Client: The target is an Archease domain-containing protein from bacteria: MHELFEHTADLGLRATAPALDALFAEVAACLVSAMVEDPARVQPAQELQIEIAGADREFLLFDWLKELLLRFETDRMLFASFDVRVGEAGLTATVRGESFDPDRHTFAHEVKAITYHELKVIEVDGAWLAEVIVDI

The starting antibody Fv, numbered sequentially along VH and along VL, is: VH: EVQLVESGGGLVQPGGSLRLSCAASGFTSLLAWIHWVRQAPGKGLEWVASIFLYDDETYYADSVKGRFTISADTSKNTAYLQMNSLRAEDTAVYYCARQDMLEDVGGLQYWGQGTLVTVSS VL: DIQMTQSPSSLSASVGDRVTITCRASQSTLNWLAWYQQKPGKAPKLLIYSASSLQSGVPSRFSGSRSGTDFTLTISSLQPEDFATYYCQQNLFHPYTFGQGTKVEIK

Modelled complex:
């Protein structure tokens, strides 16, 4: 599951999952929940593939969220579902969503950037925790 | 079987101190929040304090900040509420509650039975 | 801090009635809202989380909905065991504030 938390004037994302693949999907869902008032109204109408190289799990998470934010900023794309495979050298993902529609979607926070502040991806008792601060 | 059991309530004078315990059994994950929620006689629920078990991140209601301290001893599966400088308005039933982040439930799914704290001269 | 204003404070209803309880947040909580049921002398019980998700073991006559900062708990056909006090709670940001409660009484 995921949750949001306050961090000074910015916003924290926290997610947990039983596996690393599911963790990356959950953090992505957390980001969408910060950006949109009701993520359930985002339809999985369009599919796209994402590939990101990187061996360091924390930097890979940063790059993953940055890619999703960039697609929102440039294409007004919102995401509903994430099928992520995390390997030793990077990740591949199938993501599904739709373009922003003012009749169905209402913005929540304006997320300006993903940051390296308090960025972590850690294994705890056979499960996974991620935390990251985003600028709003 | 999962269970939360509060203890340590009782009668205490204003300005006194009391320590509540919340003993947990059947839980294995540190990816969880423990909360204290109180209810004054005939009144509604009031959130008091929270702790994240993994890293001891804590939060307090303004009404108790500086007087109460939440803590946890994960080796004993027990959370605590140290209550100092007690006031009459702290009189309540104190519940502990748990939210496991791995169970994908966005609320307080586990509750103890409560323990009564009475602050009176 | 996010204040939760719950209405009504109490209501009387008959078995079989449709009951609605509302909760308004002073600022957006997104979908981070839960509903609890409490019977006298008992601990609260989680009914609804994430505004509309039904907790395991809760009867399907309970439902939750959101419109902006307004949240509604609905009991579609009130049963004898549903006479209790109901609380909303926002859990987006600390402090995780509760509404003042709604007592549902037999008419």
């Amino acid at each position: 599951m995921h949750e949001l938390f306050e961090h000074t004037a910015d916003l924290g994302l926290r997610a947990t999952a039983p596996a690393l693949d599911a963790l990356f999907a959950e953090v992505a869902a957390c980001l969408v929940s910060a950006m949109v008032e009701d993520p359930a109204r985002v339809q999985p109408a369009q599919e796209l593939q994402i590939e990101i190289a990187g061996a360091d799990r924390e930097f890979l998470l940063f790059d993953w969220l940055k890619e999703l934010l960039l697609r929102f900023e440039t294409d007004r794309m919102l995401f509903a579902s994430f099928d992520v495979r995390v390997g030793e050298a990077g990740l591949t993902a199938t993501v599904r969503g739709e373009s922003f529609d003012p009749d169905r979607h209402t913005f929540a926070h304006e997320v300006k950037a993903i940051t390296y502040h308090e960025l972590k991806v850690i294994e705890v008792d056979g499960a996974w925790l991620a935390e990251v601060i985003v600028d709003i | 079987e999962v269970q939360l059991v509060e203890s340590g309530g009782g009668l205490v004078q204003p300005g006194g101190s009391l320590r509540l315990s919340c003993a947990a059994s059947g839980f294995t994950s540190l990816l969880a929040w423990i909360h204290w929620v109180r209810q004054a006689p005939g009144k509604g629920l009031e959130w008091v304090a929270s702790i994240f078990l993994y890293d001891d991140e804590t939060y307090y209601a303004d009404s108790v900040k500086g007087r109460f301290t939440i803590s946890a001893d994960t080796s004993k599966n027990t959370a605590y509420l140290q209550m100092n400088s007690l006031r009459a308005e702290d009189t309540a039933v104190y519940y502990c509650a748990r939210q496991d982040m791995l169970e994908d439930v966005g609320g307080l799914q586990y509750w103890g039975q409560g323990t009564l704290v009475t602050v009176s001269s | 801090d996010i204040q939760m204003t719950q209405s009504p404070s109490s209501l009387s209803a008959s078995v079989g009635d449709r009951v609605t309880i509302t909760c308004r947040a002073s600022q957006s909580t997104l979908n981070w809202l839960a509903w609890y049921q409490q019977k006298p002398g008992k601990a609260p019980k989680l009914l609804i989380y994430s505004a509309s998700s039904l907790q395991s073991g809760v009867p399907s006559r309970f439902s939750g909905s959101r419109s902006g900062t307004d949240f509604t708990l609905t009991i579609s056909s009130l049963q004898p065991e549903d006479f209790a006090t109901y609380y909303c709670q926002q859990n987006l940001f600390h402090p995780y504030t509760f509404g003042q409660g709604t007592k549902v009484e037999i008419k």

Consultant: All the structures and shifts in binding discussed here are computed predictions, not measurements.

Client: The first step changes L to Q at position 30 and G to D at position 106, both in VH. What happens?

Consultant: The pair is predicted to be beneficial and becomes the running best. In CDR-H1, L30 grazes target V124 and D125, while Q30 grazes only D125. In CDR-H3, G106 brushes target M1, and D106 brushes M1 and H2. Such faint contacts explain little, and neither change can be credited alone.

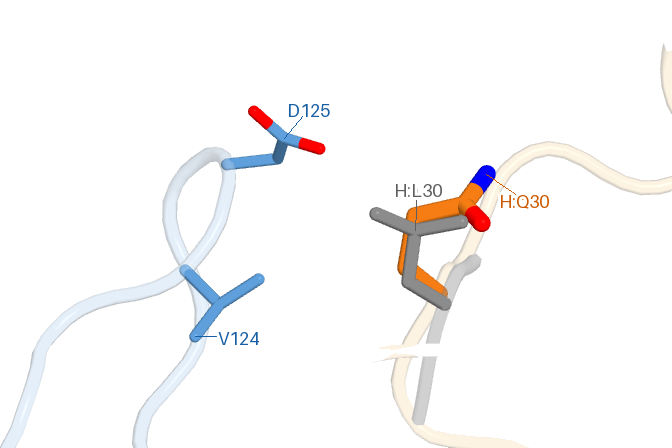
VH L to Q at position 30 near V124 and D125, with the old side chain gray, the new one orange and target residues blue. These views use one predicted model apiece and draw its polar contacts as dashes; the text goes by what most predictions agree on, which may be fewer bonds.

Client: What about Q to M at position 99 of VH?

Consultant: Predicted binding is stronger, so M99 joins the running best. Q99 in CDR-H3 hardly reaches target M1, whereas methionine packs against it, plausibly a better nonpolar match. Two hydrogen bonds also appear, from VH Q30 to target D125 and from VH D104 to the backbone of target M1.

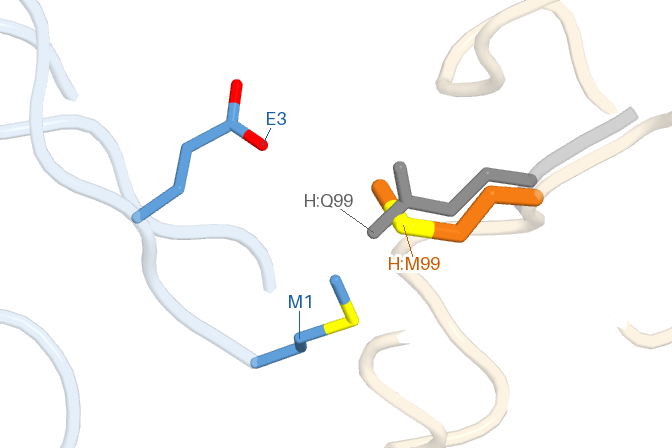
VH Q to M at position 99, with target M1 and E3.

Client: In VL, how do S to G at position 28 and L to F at position 92 fare?

Consultant: They are predicted to be strongly deleterious and are dropped. In the running best, S28 of CDR-L1 hydrogen-bonds to target E37, and L92 of CDR-L3 rests on target L4. Glycine lacks the hydroxyl and phenylalanine needs more room, but the variant has no reliable pose to show which matters.

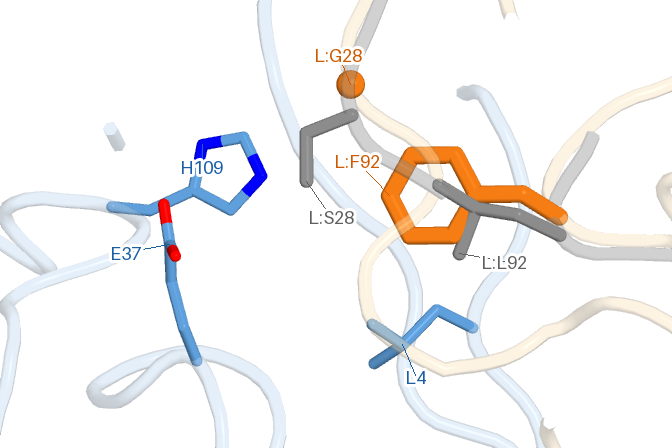
VL S to G at position 28 and L to F at position 92, with target L4, E37 and H109.

Client: And L to H at position 31 with W to I at position 33, in VH?

Consultant: Predicted binding is much weaker, so both original CDR-H1 residues stay. L31 lies against target T16, V124 and L129, and W33 hydrogen-bonds to target E3. Histidine is more polar than leucine, and isoleucine has no side-chain donor. Either could hurt, though the variant cannot be placed with confidence.

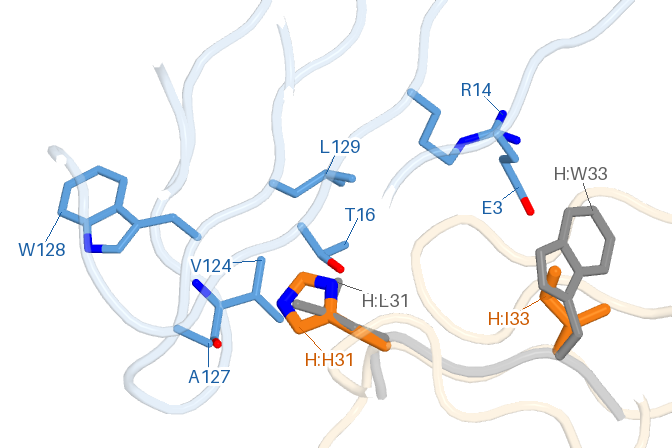
VH L to H at position 31 and W to I at position 33, overlaid on the earlier pose, with target E3, T16, V124 and L129.

Client: What does L to P at position 102 of VH do?

Consultant: It is predicted to be highly deleterious and is discarded. L102 in CDR-H3 packs against target T16, A17 and A127, while proline only skims T16. The hydrogen bonds from the VH M101 backbone to target T16 and from VH Q30 to target D125 also vanish. Proline probably both shortens the reach and reshapes the loop.

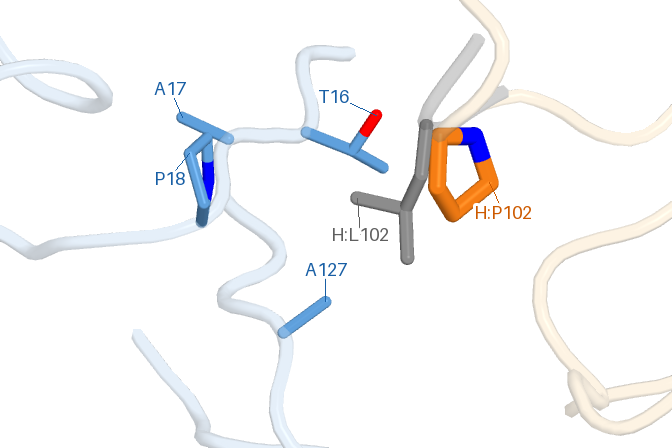
VH L to P at position 102, with target T16, A17, P18 and A127.

Client: Suppose VH takes W to F at position 33 alone.

Consultant: Predicted binding becomes far weaker, and W33 stays. No trustworthy pose emerges. Phenylalanine is aromatic but smaller, and lacks the ring NH that bonds to target E3. Isoleucine lacks it too, suggesting that this donor, perhaps with tryptophan's size, matters.

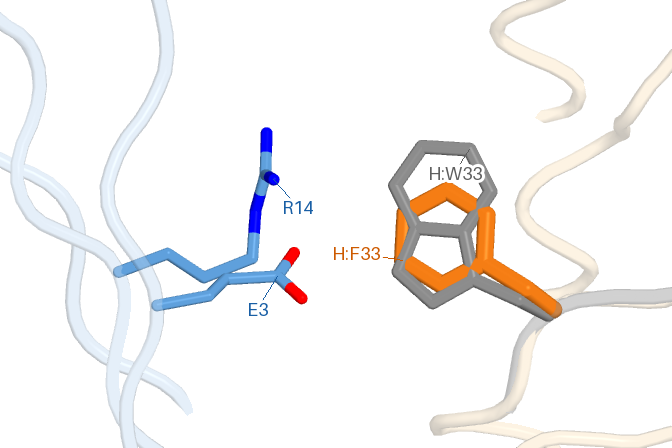
VH W to F at position 33, overlaid on the earlier pose, with target E3 and R14.

Client: How about L to K at position 30 of VL?

Consultant: This change is predicted to be beneficial and enters the running best. L30 in CDR-L1 lies against target E37, a nonpolar group beside an acid. K30 instead packs against target L4 and hydrogen-bonds to the backbone of target S33. Lysine seems to suit the spot by combining a long hydrocarbon stem with a donor at its tip.

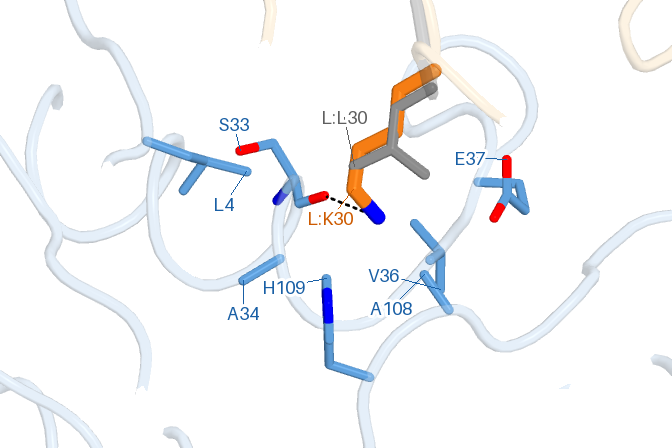
VL L to K at position 30, with target L4, S33 and E37.

Client: And L to Y at position 31 of VH?

Consultant: The step is predicted to be severely deleterious, so leucine remains. Its contacts with target T16, V124 and L129 give way to an uncertain pose. Both histidine and tyrosine bring polar rings, which may fit poorly on this largely nonpolar patch, though only tyrosine is tested alone.

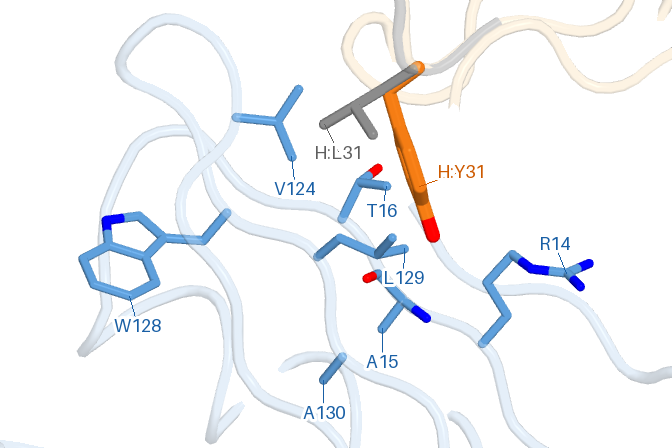
VH L to Y at position 31, overlaid on the earlier pose, with target T16, V124 and L129.

Client: What follows from F to L at position 93 of VL?

Consultant: Predicted binding is weaker, and F93 is kept. Its ring in CDR-L3 spans target L4, F5, E6 and L11, whereas leucine covers only F5 and E6. Losing both target leucines is the likely cost.

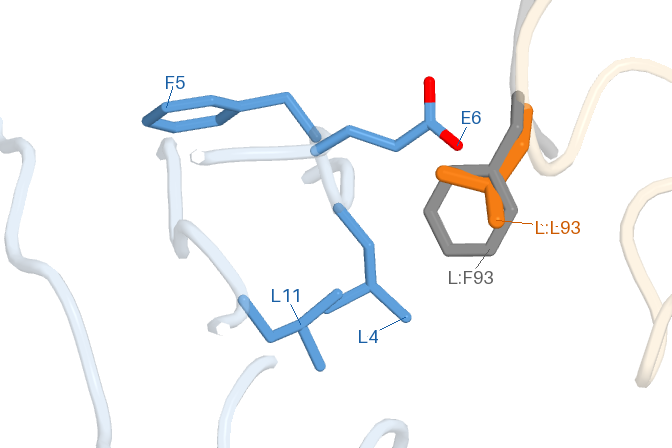
VL F to L at position 93, with target L4, F5, E6 and L11.

Client: What about Y to F at position 54 of VH?

Consultant: That is predicted to be neutral, and the running best stands. Either ring in CDR-H2 sits against target I122, V124 and L129, so the hydroxyl appears to add little on this hydrophobic surface.

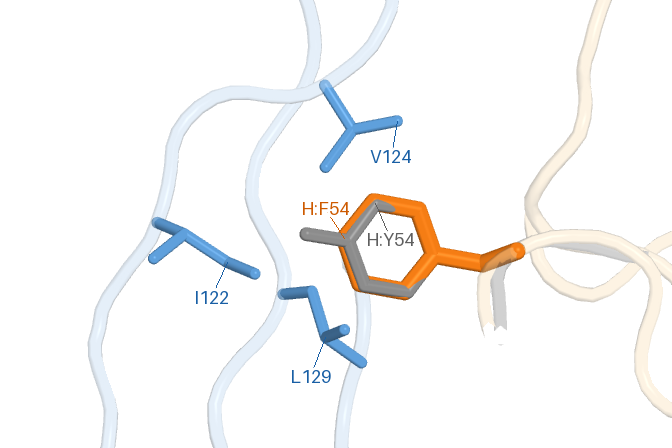
VH Y to F at position 54, with target I122, V124 and L129.

Client: And V to I at position 105 of VH?

Consultant: Predicted binding is essentially unchanged, so V105 stays. Both residues make only glancing contact from CDR-H3 with target M1, and the extra carbon finds no new partner.

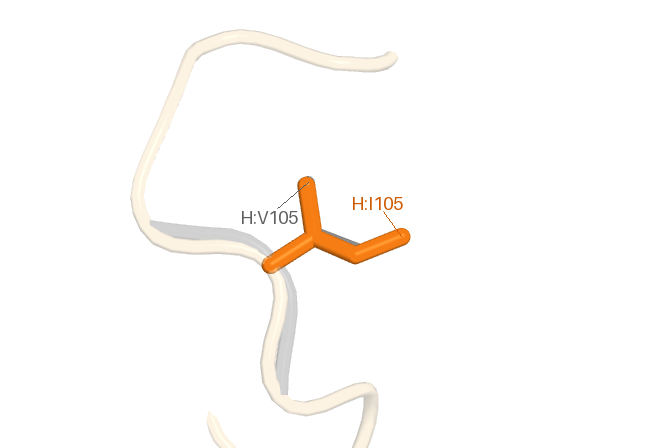
VH V to I at position 105, with no target residue near enough to draw.

Client: What if VH takes Y to W at position 54 and VL takes N to S at position 31?

Consultant: Together they are predicted to be neutral, and neither is carried forward. VH W54 covers target I122, V124 and L129 as tyrosine does. In CDR-L1, N31 hydrogen-bonds to target D38, which S31 merely brushes. That bond may be dispensable, unless tryptophan offsets its loss.

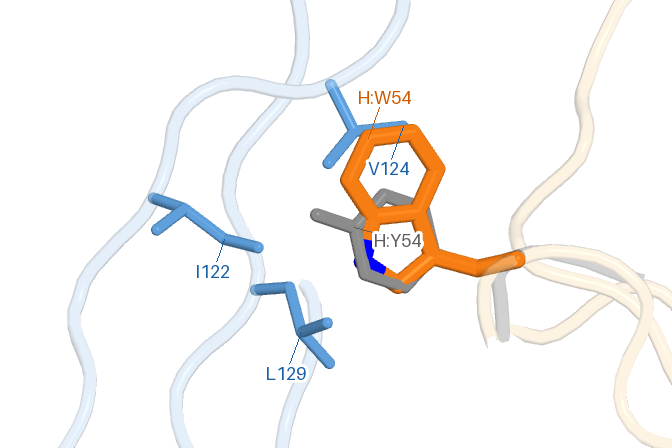
VH Y to W at position 54, with target I122, V124 and L129.

Client: And Y to F at position 54 of VH, combined with S to D at position 28 of VL?

Consultant: The combination is predicted to be deleterious and is set aside. VH F54 keeps the same packing and is neutral alone, which points to VL D28. It replaces serine's hydrogen bond to target E37 with a nearby negative charge, and the salt bridge from VL framework R66 to E37 disappears. Repulsion between the acids is a reasonable explanation.

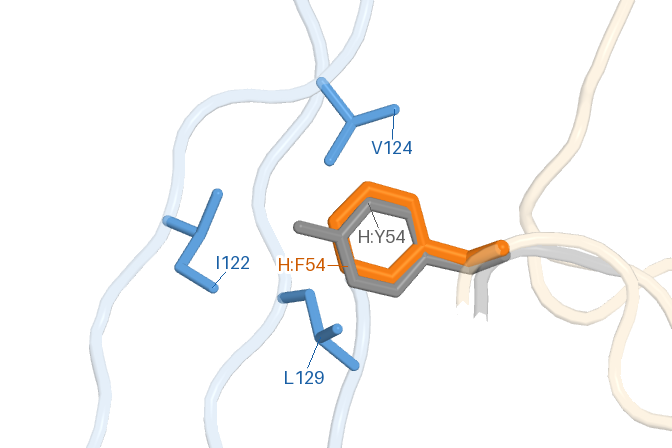
VH Y to F at position 54, with target I122, V124 and L129.

Client: How does M to N at position 101 of VH fare?

Consultant: It is predicted to be neutral, leaving M101 in place. Methionine packs against target M1, E3, R14 and T16. Asparagine keeps M1, T16 and the backbone hydrogen bond to T16, and gains a hydrogen bond to E3. That may balance the reduced packing and the loss of VH D104's bond to target M1.

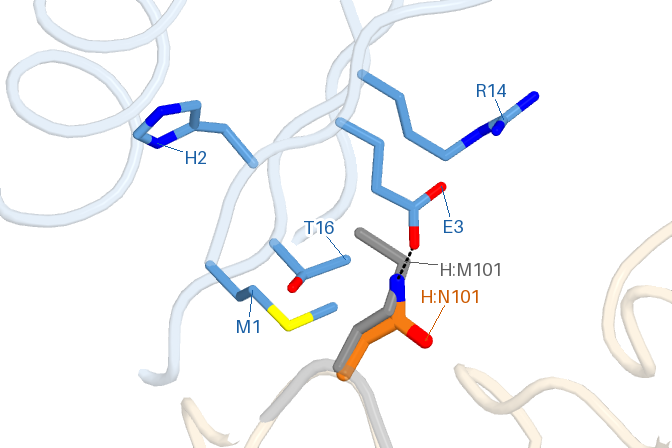
VH M to N at position 101, with target M1, E3, R14 and T16.

Client: What about L to F at position 102 with V to A at position 105, both in VH?

Consultant: Predicted binding is weaker, so neither is adopted. F102 still packs against target T16, A17 and A127, and A105, like valine, only grazes target M1. VH D104 loses its bond to the target M1 backbone, but that also happens in the neutral N101 variant. The contacts leave the cause unclear.

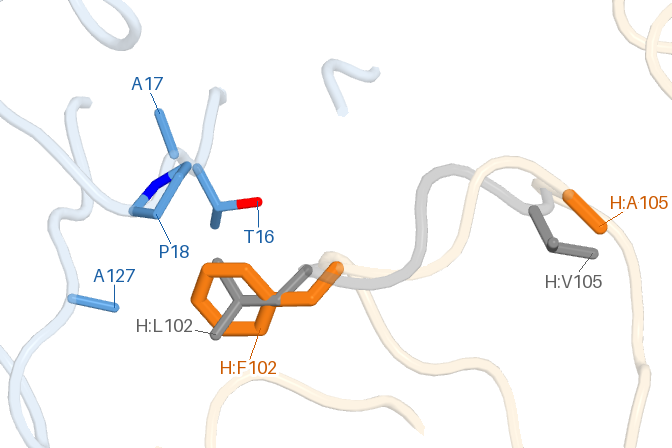
VH L to F at position 102 and V to A at position 105, with target T16, A17, P18 and A127.

Client: And L to S at position 102 of VH with L to P at position 92 of VL?

Consultant: These are predicted to be strongly deleterious, and the running best holds. VH S102 loses target A17 and A127 and scarcely touches T16. VL P92 gives up target L4 and only brushes E3. VH D104's bond to target M1 goes too, and easing the like-charge contact between VH E57 and target E131 does not make up for it. Lost hydrophobic packing probably matters, but the two changes cannot be separated.

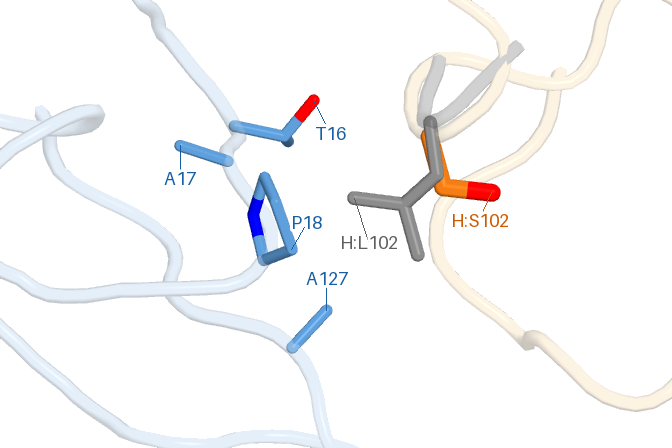
VH L to S at position 102, with target T16, A17, P18 and A127.

Client: Which design is best overall?

Consultant: The one carrying VH Q30, M99 and D106 with VL K30. Its predicted binding is much stronger than the starting design's, and its modelled interface is confident. Its sequence is: VH: EVQLVESGGGLVQPGGSLRLSCAASGFTSQLAWIHWVRQAPGKGLEWVASIFLYDDETYYADSVKGRFTISADTSKNTAYLQMNSLRAEDTAVYYCARMDMLEDVDGLQYWGQGTLVTVSS VL: DIQMTQSPSSLSASVGDRVTITCRASQSTKNWLAWYQQKPGKAPKLLIYSASSLQSGVPSRFSGSRSGTDFTLTISSLQPEDFATYYCQQNLFHPYTFGQGTKVEIK

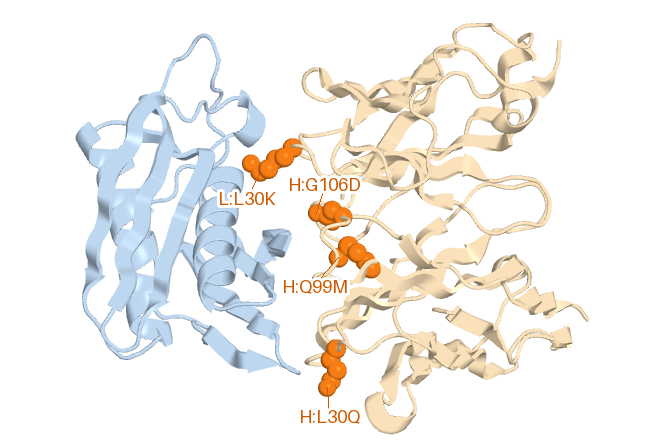
The whole final complex, with the target pale blue, the binder pale orange and side chains that differ from the start as orange spheres.

Client: So what does this target want from a binder?

Consultant: The predictions favor well-fitted nonpolar side chains along its strands. That means leucine at VH 31 against target T16, V124 and L129, and at VH 102 against T16, A17 and A127. They also favor methionine at VH 99 on target M1, phenylalanine at VL 93 across target L4 to L11, and an aromatic ring at VH 54. VL L92 is worth keeping, though it is never changed alone.

Among polar contacts, they favor donors: VH W33 for target E3, VL K30 for the target S33 backbone, and VL S28 with R66 for target E37. VH 54, 101 and 105 tolerate the single changes tried, without predicted gain.

They argue against tyrosine at VH 31, giving up tryptophan at VH 33, proline at VH 102, a smaller side chain at VL 93, and an acid at VL 28 beside target E37.